# Mutations at the interface of a minibinder and an Actinomadura DUF5642 protein

A valine at the end of a short hydrophobic strand marks the binding site on the target, a DUF5642 domain-containing protein from Actinomadura. A nonpolar helix and several loops lie nearby. The binder is a 94-residue miniprotein. All structures and outcomes described here come from computational prediction, and none is measured.

Target sequence: MKKMVSFRAMPVAMLITVTSVTAACGNGGGEVTAAPQNETARPGATAGLDTHHPENAAFFERFRMPNALLVGPPENLAAGADAATAVIVAEVADVRRTRVVGPPEARVPMTGVVLRPVETLHGKLRPELKDVVVEFPGEATVDSPDSIAALRASLPQGKAVWFLRWQGTPPPTSKPGAGPIPQESRKFYGVVSLDGGMFVQGPENVVSPIAADSGETAGPPTMRKAGERFDKLSELAKRVRALD

Starting binder sequence: MKKKLTKKQKKVIKKLIKASAPDISEKYLDYIIKKLSKKKKEGDLSNVIIIYEFKDNQFFLQFEEEEDKLIINYYSIDSSGRIYKEKIKVKDDD

In the starting model, the binder's first strand pairs with the target strand that ends at this valine, V71. Binder I49 makes backbone hydrogen bonds with target N67 and L69, and binder I51 with target L69 and V71. The binder's second helix covers L69 and V71, and its K35 forms a salt bridge with target D213.

All mutations are in the binder. Each candidate is built on and compared with the reference, the best design so far, which is initially the starting sequence.

## K27E and N57F

Under K27E and N57F together, the predicted affinity of the binder moves upward. In the second helix, K27 only grazes target P220, whereas E27 rests against it. In the second strand, N57 has no lasting contact, whereas F57 lies against target K175, whose long aliphatic stem can accommodate an aromatic ring. The binder also repositions, bringing its S46, I49 and E53 against target R8, A68 and S193, respectively. Neither mutation can be credited separately, and both pass into the new reference.

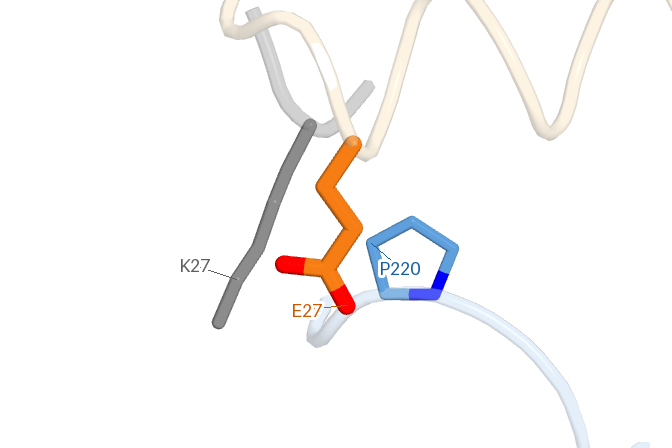
K27E beside target P220, with the old side chain in gray, the new one in orange and target residues in blue. Throughout, dashed lines are the polar contacts of just the one model drawn; the text counts only contacts that most of the models share.

## Q58M

Due to Q58M, the modelled interaction is undermined. Q58, in the second strand, sits against T19 and T22 of the target helix, while methionine reaches L15 instead. The pose changes, with binder S46 leaving target R8 and binder F54 leaving V192 and S193. A new hydrophobic contact apparently does not repay these losses, and Q58 stays.

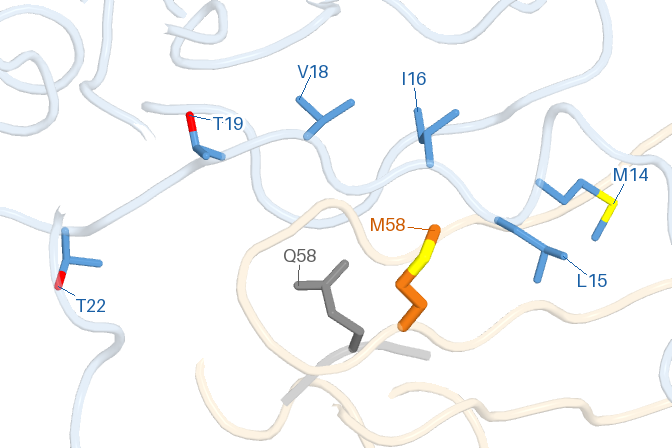
Q58M with target residues including L15, T19 and T22.

## L36I

Taken alone, the L36I variant may well bind less tightly than the reference in this prediction. L36, in the second helix, presses on target L69, which isoleucine scarcely reaches. Branching closer to the backbone probably leaves the side chain the wrong shape to span this gap. Binder Y28 and I83 gain contacts, but those of S46 with R8, I49 with A68 and E53 with S193 disappear. Leucine is retained.

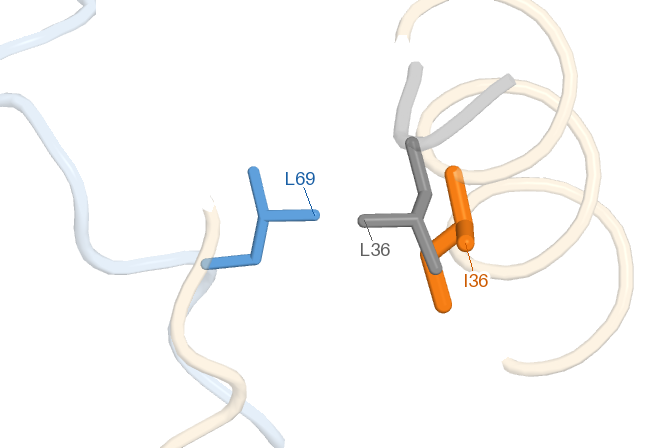
L36I next to target L69.

## Y52F

Y52F is classed as affinity-enhancing in the prediction. Both rings, projecting from the first strand, lie against target V71, so the direct contact does not explain the gain. Removing the hydroxyl may suit these nonpolar surroundings by avoiding partial burial of a polar group. Elsewhere, binder I83 gains target P103, while S46, I50 and F54 lose contacts. Y52F joins K27E and N57F in the reference.

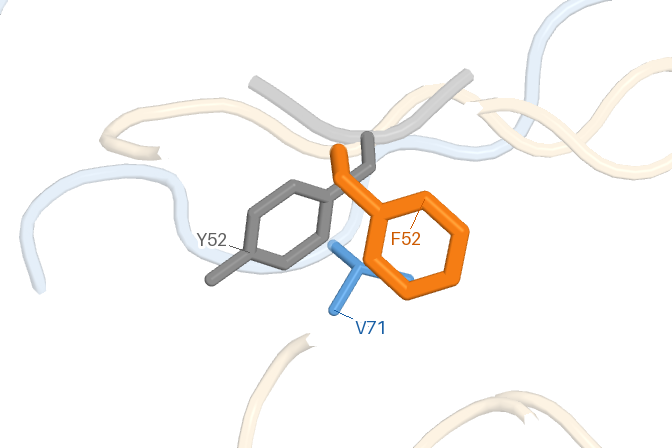
Y52F next to target V71.

## E53L

The E53L variant is predicted to show much weaker binding than the reference. E53, in the loop just after the first strand, extends the strand pairing through a backbone hydrogen bond to target V71. It also lies against L70 and S193, and hydrogen-bonds to S193 and the backbone of L194. Leucine has no side-chain acceptor for such bonds. The binder shifts, the V71 bond goes too, and L53 merely brushes target T19 through T22. The mutation is discarded.

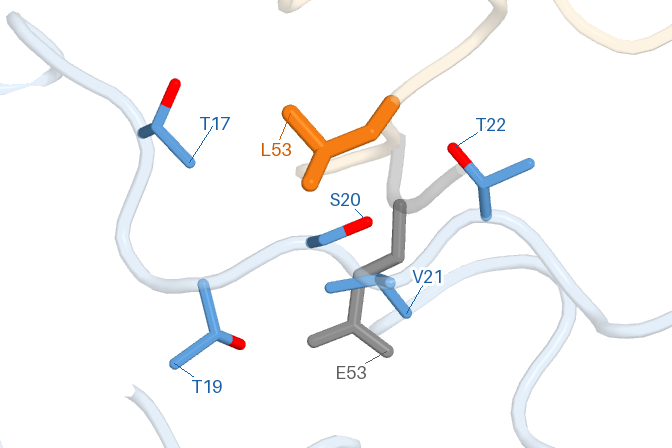
E53L with target T17 and T19 through T22, with the old binder superimposed on the new pose.

## I51M

Under I51M, the computed affinity does not appreciably move. Methionine preserves this first-strand position's backbone bonds to target L69 and V71 and its contacts with L15, M65, A68 and L70, although it loses V18 and the pose adjusts. This broad hydrophobic patch seems to accept a flexible side chain as readily as a branched one. The reference keeps I51.

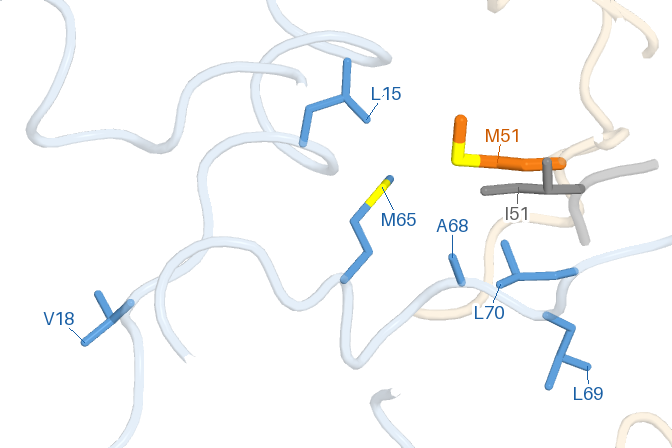
I51M with target L15, V18, M65 and A68 through L70.

## E53G

Due to E53G, the predicted interaction is severely undermined. Glycine gives up the hydrogen bonds to target S193 and L194 and, in an altered pose, retains only a glancing contact with V71 in place of the backbone bond. Since removing the side chain is also costly, poor accommodation of leucine is unlikely to be the whole explanation for E53L. Loss of the glutamate's own interactions fits both results, and E53 remains.

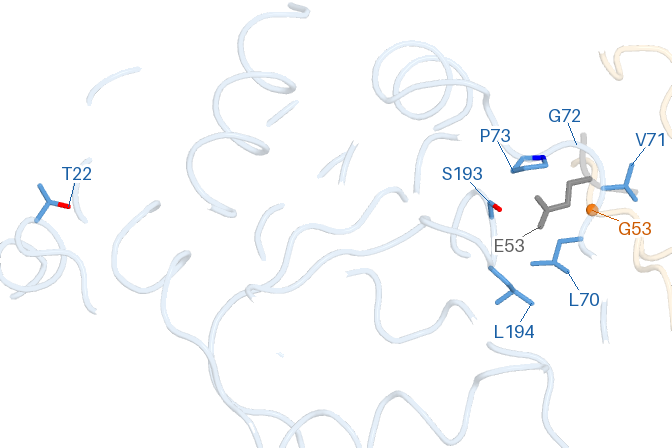
E53G with target residues including L70, V71, S193 and L194.

## E53Y

On its own, E53Y is expected to bind less tightly than the reference. Tyrosine keeps the backbone bond to target V71 and lies across L70, G72 and P73, which may be why the penalty is smaller than for leucine or glycine. It does not reproduce the bonds to S193 and L194, however, and as the binder moves, its E27 and D56 leave target P220 and P172. The candidate is not adopted.

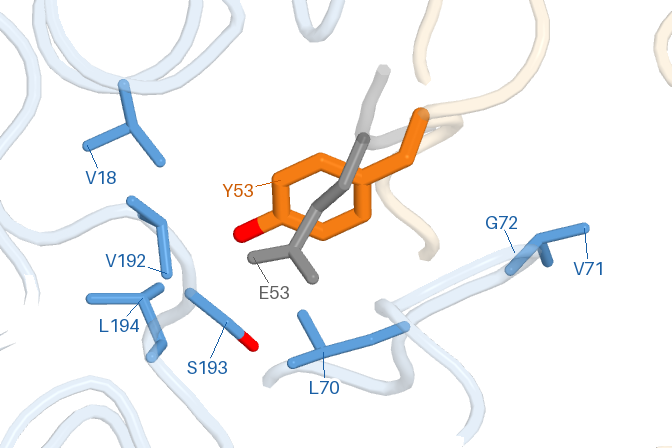
E53Y with target residues including L70, V71, G72, S193 and L194.

## F52I

The prediction places F52I in the affinity-reducing class. Isoleucine still contacts target V71, and binder Y28 and I50 gain contacts with V71 and L69. The neighboring E53, however, loses its hydrogen bond to S193 and its fit against L70 and S193. The phenyl ring may therefore help to position the adjacent loop in a way that the smaller, branched side chain cannot. F52 is kept.

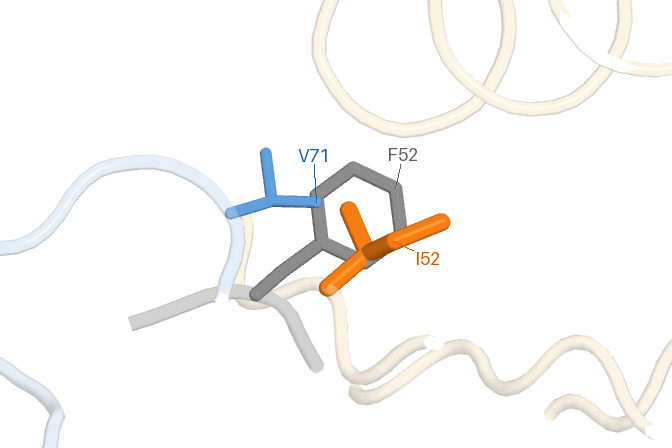
F52I next to target V71.

## E53M and K87Y

The variant combining E53M and K87Y will presumably show weaker binding than the reference, according to the prediction. M53 only skims target V71 and V192, without any of the glutamate's hydrogen bonds. Position 87, in the fourth strand, has no stable target contact as either lysine or tyrosine. The other results at position 53 make E53M the likelier cause, although this pair does not isolate it. Neither mutation is carried forward.

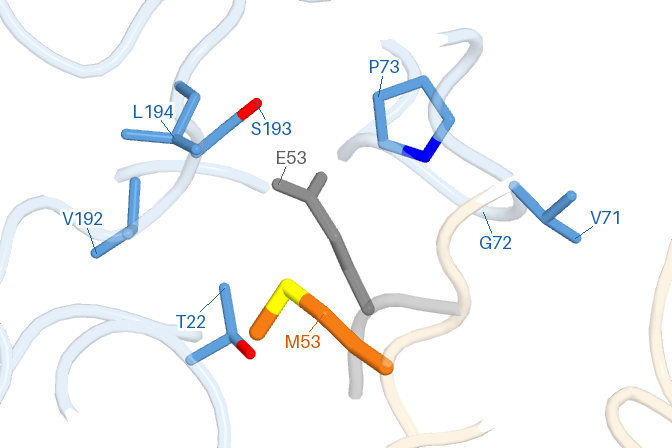
E53M with target residues including V71, V192, S193 and L194.

## F54R

Under F54R, the modelled affinity moves upward. In the loop following the first strand, F54 rests on target C25 and G72, whereas arginine makes only marginal contact with T22. The gain seems to arise elsewhere as the binder resettles: its I32 meets V71, its I50 meets L69, and its K39 hydrogen-bonds to the backbone of target P66. A flexible, water-compatible side chain may leave the strand and helix freer to seat themselves. R54 enters the reference.

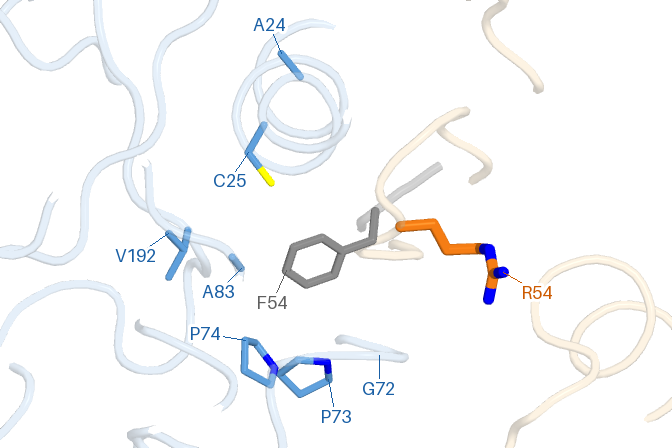
F54R with target residues including C25, G72 and P73.

## E27Y

With E27Y, the predicted interaction is essentially undisturbed. E27 is by now only in light contact with target P220, and tyrosine covers both G219 and P220. Aromatic rings often stack well on proline, but this added surface at the periphery brings no clear benefit. The reference retains E27.

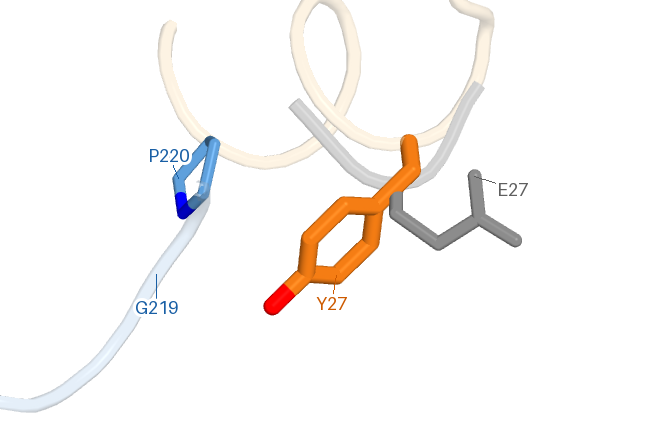
E27Y beside target G219 and P220.

## R54F and Q58N

Taken together, R54F and Q58N are predicted to bind about as tightly as the reference. The restored phenylalanine lies against target P74 and A83, away from its earlier partners, and the shorter N58 maintains the contact with T19. Binder D56 gains a hydrogen bond to target T173. These effects cannot be separated, but they suggest that arginine is not the only workable residue at position 54. The reference is unchanged.

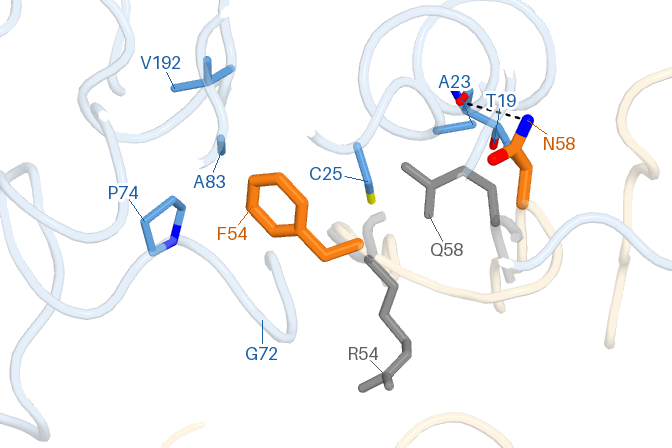
R54F and Q58N with target residues including T19, P74 and A83.

## I51Y and F59T

The pair I51Y and F59T is computed to be affinity-neutral. In a shifted pose, Y51 keeps the backbone bonds to target L69 and V71 and the contact with L70, and exchanges A68 for L15 and V18. Position 59, in the second strand, makes no persistent target contact before or after. As with I51M, preserved strand pairing may account for the tolerance. Both mutations are set aside.

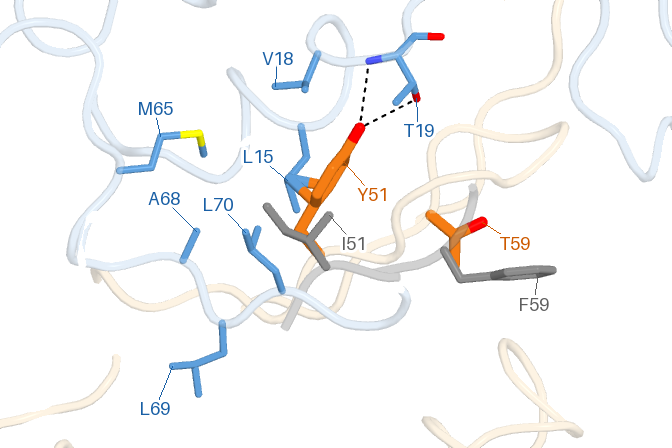
I51Y and F59T with target residues including L15, V18, A68 and L70.

## S46F and F52W

The variant with S46F and F52W is expected to show far weaker binding than the reference. Loop residue S46 lightly touches target F7 and R8, while F46 finds no stable partner. Despite its size, W52 hardly reaches V71. Binder Y28 gains that valine, but the K39 bond to P66 and the contacts of I49 with A68 and I50 with L69 are lost. The indole may be too bulky for the strand to seat properly, though S46F could also contribute. Neither is kept.

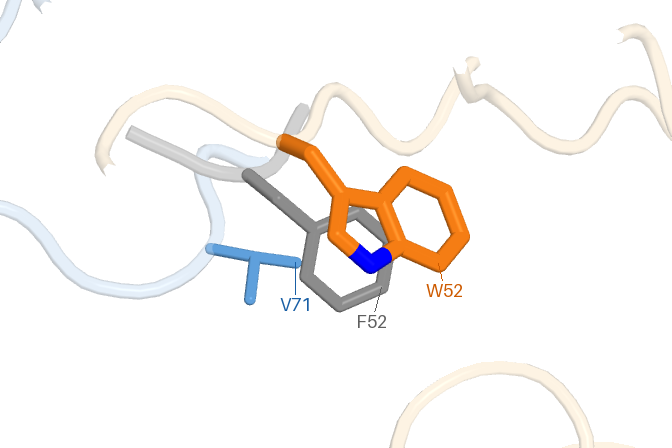
F52W next to target V71.

## K55Q

Under K55Q, the predicted affinity stays about level. Neither side chain at this loop position engages the target consistently, which probably explains why removing the positive charge matters little. K55 remains.

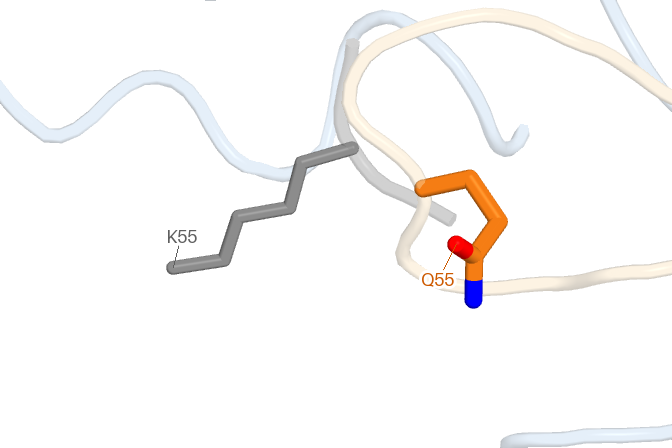
K55Q, with the old binder superimposed on the new pose and no target residue near enough to appear.

## I77M

I77M leaves the modelled interaction largely undisturbed. From the third strand, I77 contacts I16 of the target helix, while methionine contacts the neighboring L15. One nonpolar contact replaces another, apparently at equal value, and I77 is retained.

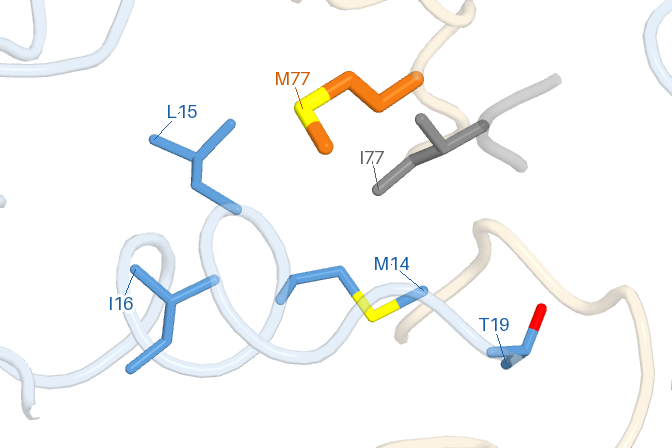
I77M with target M14, L15, I16 and T19.

## The resulting design

The best design overall carries K27E, Y52F, F54R and N57F. It is predicted to bind far better than the starting sequence, and its interface is modelled with confidence.

Final binder sequence: MKKKLTKKQKKVIKKLIKASAPDISEEYLDYIIKKLSKKKKEGDLSNVIIIFERKDFQFFLQFEEEEDKLIINYYSIDSSGRIYKEKIKVKDDD

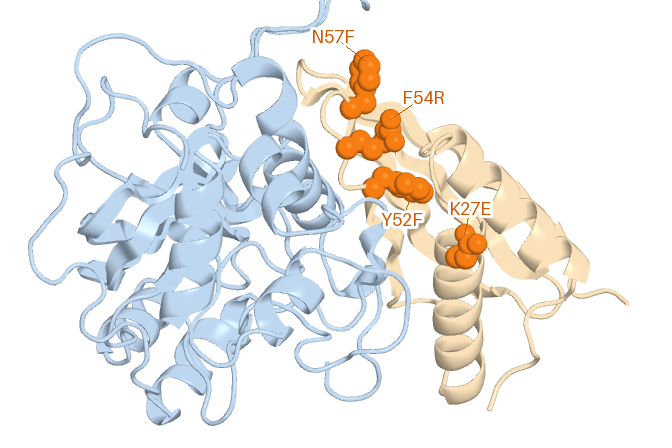
The whole final complex, with the target in pale blue, the binder in pale orange and side chains that differ from the start as orange spheres.

## What the predictions favor at this site

The predictions favor a binder that pairs a strand with target N67 through V71, using the backbones of positions 49, 51 and 53. Glutamate is preferred at 53, where it also hydrogen-bonds to target S193 and L194. Every candidate replacing it fares worse, so nonpolar residues, tyrosine and glycine are best avoided there.

Side-chain shape matters around target L69 and V71. Binder position 36 favors leucine over isoleucine, and position 52 favors phenylalanine over tyrosine or isoleucine. Tryptophan at 52 is suspect, although tested only with S46F. Position 51 is more permissive, accepting isoleucine, methionine and, alongside F59T, tyrosine. Binder Y28, K35 and K39 add polar links to target L70, D213 and P66, but their alternatives are untested.

Against the target helix, binder F60, Y75, I77 and I83 supply nonpolar surface, while position 58 favors glutamine over methionine. Arginine at 54 appears to help indirectly, and neither tyrosine at 27 nor glutamine at 55 offers a clear gain. Overall, the predictions favor preserving the strand pairing and the glutamate's hydrogen bonds over adding hydrophobic bulk at the edges.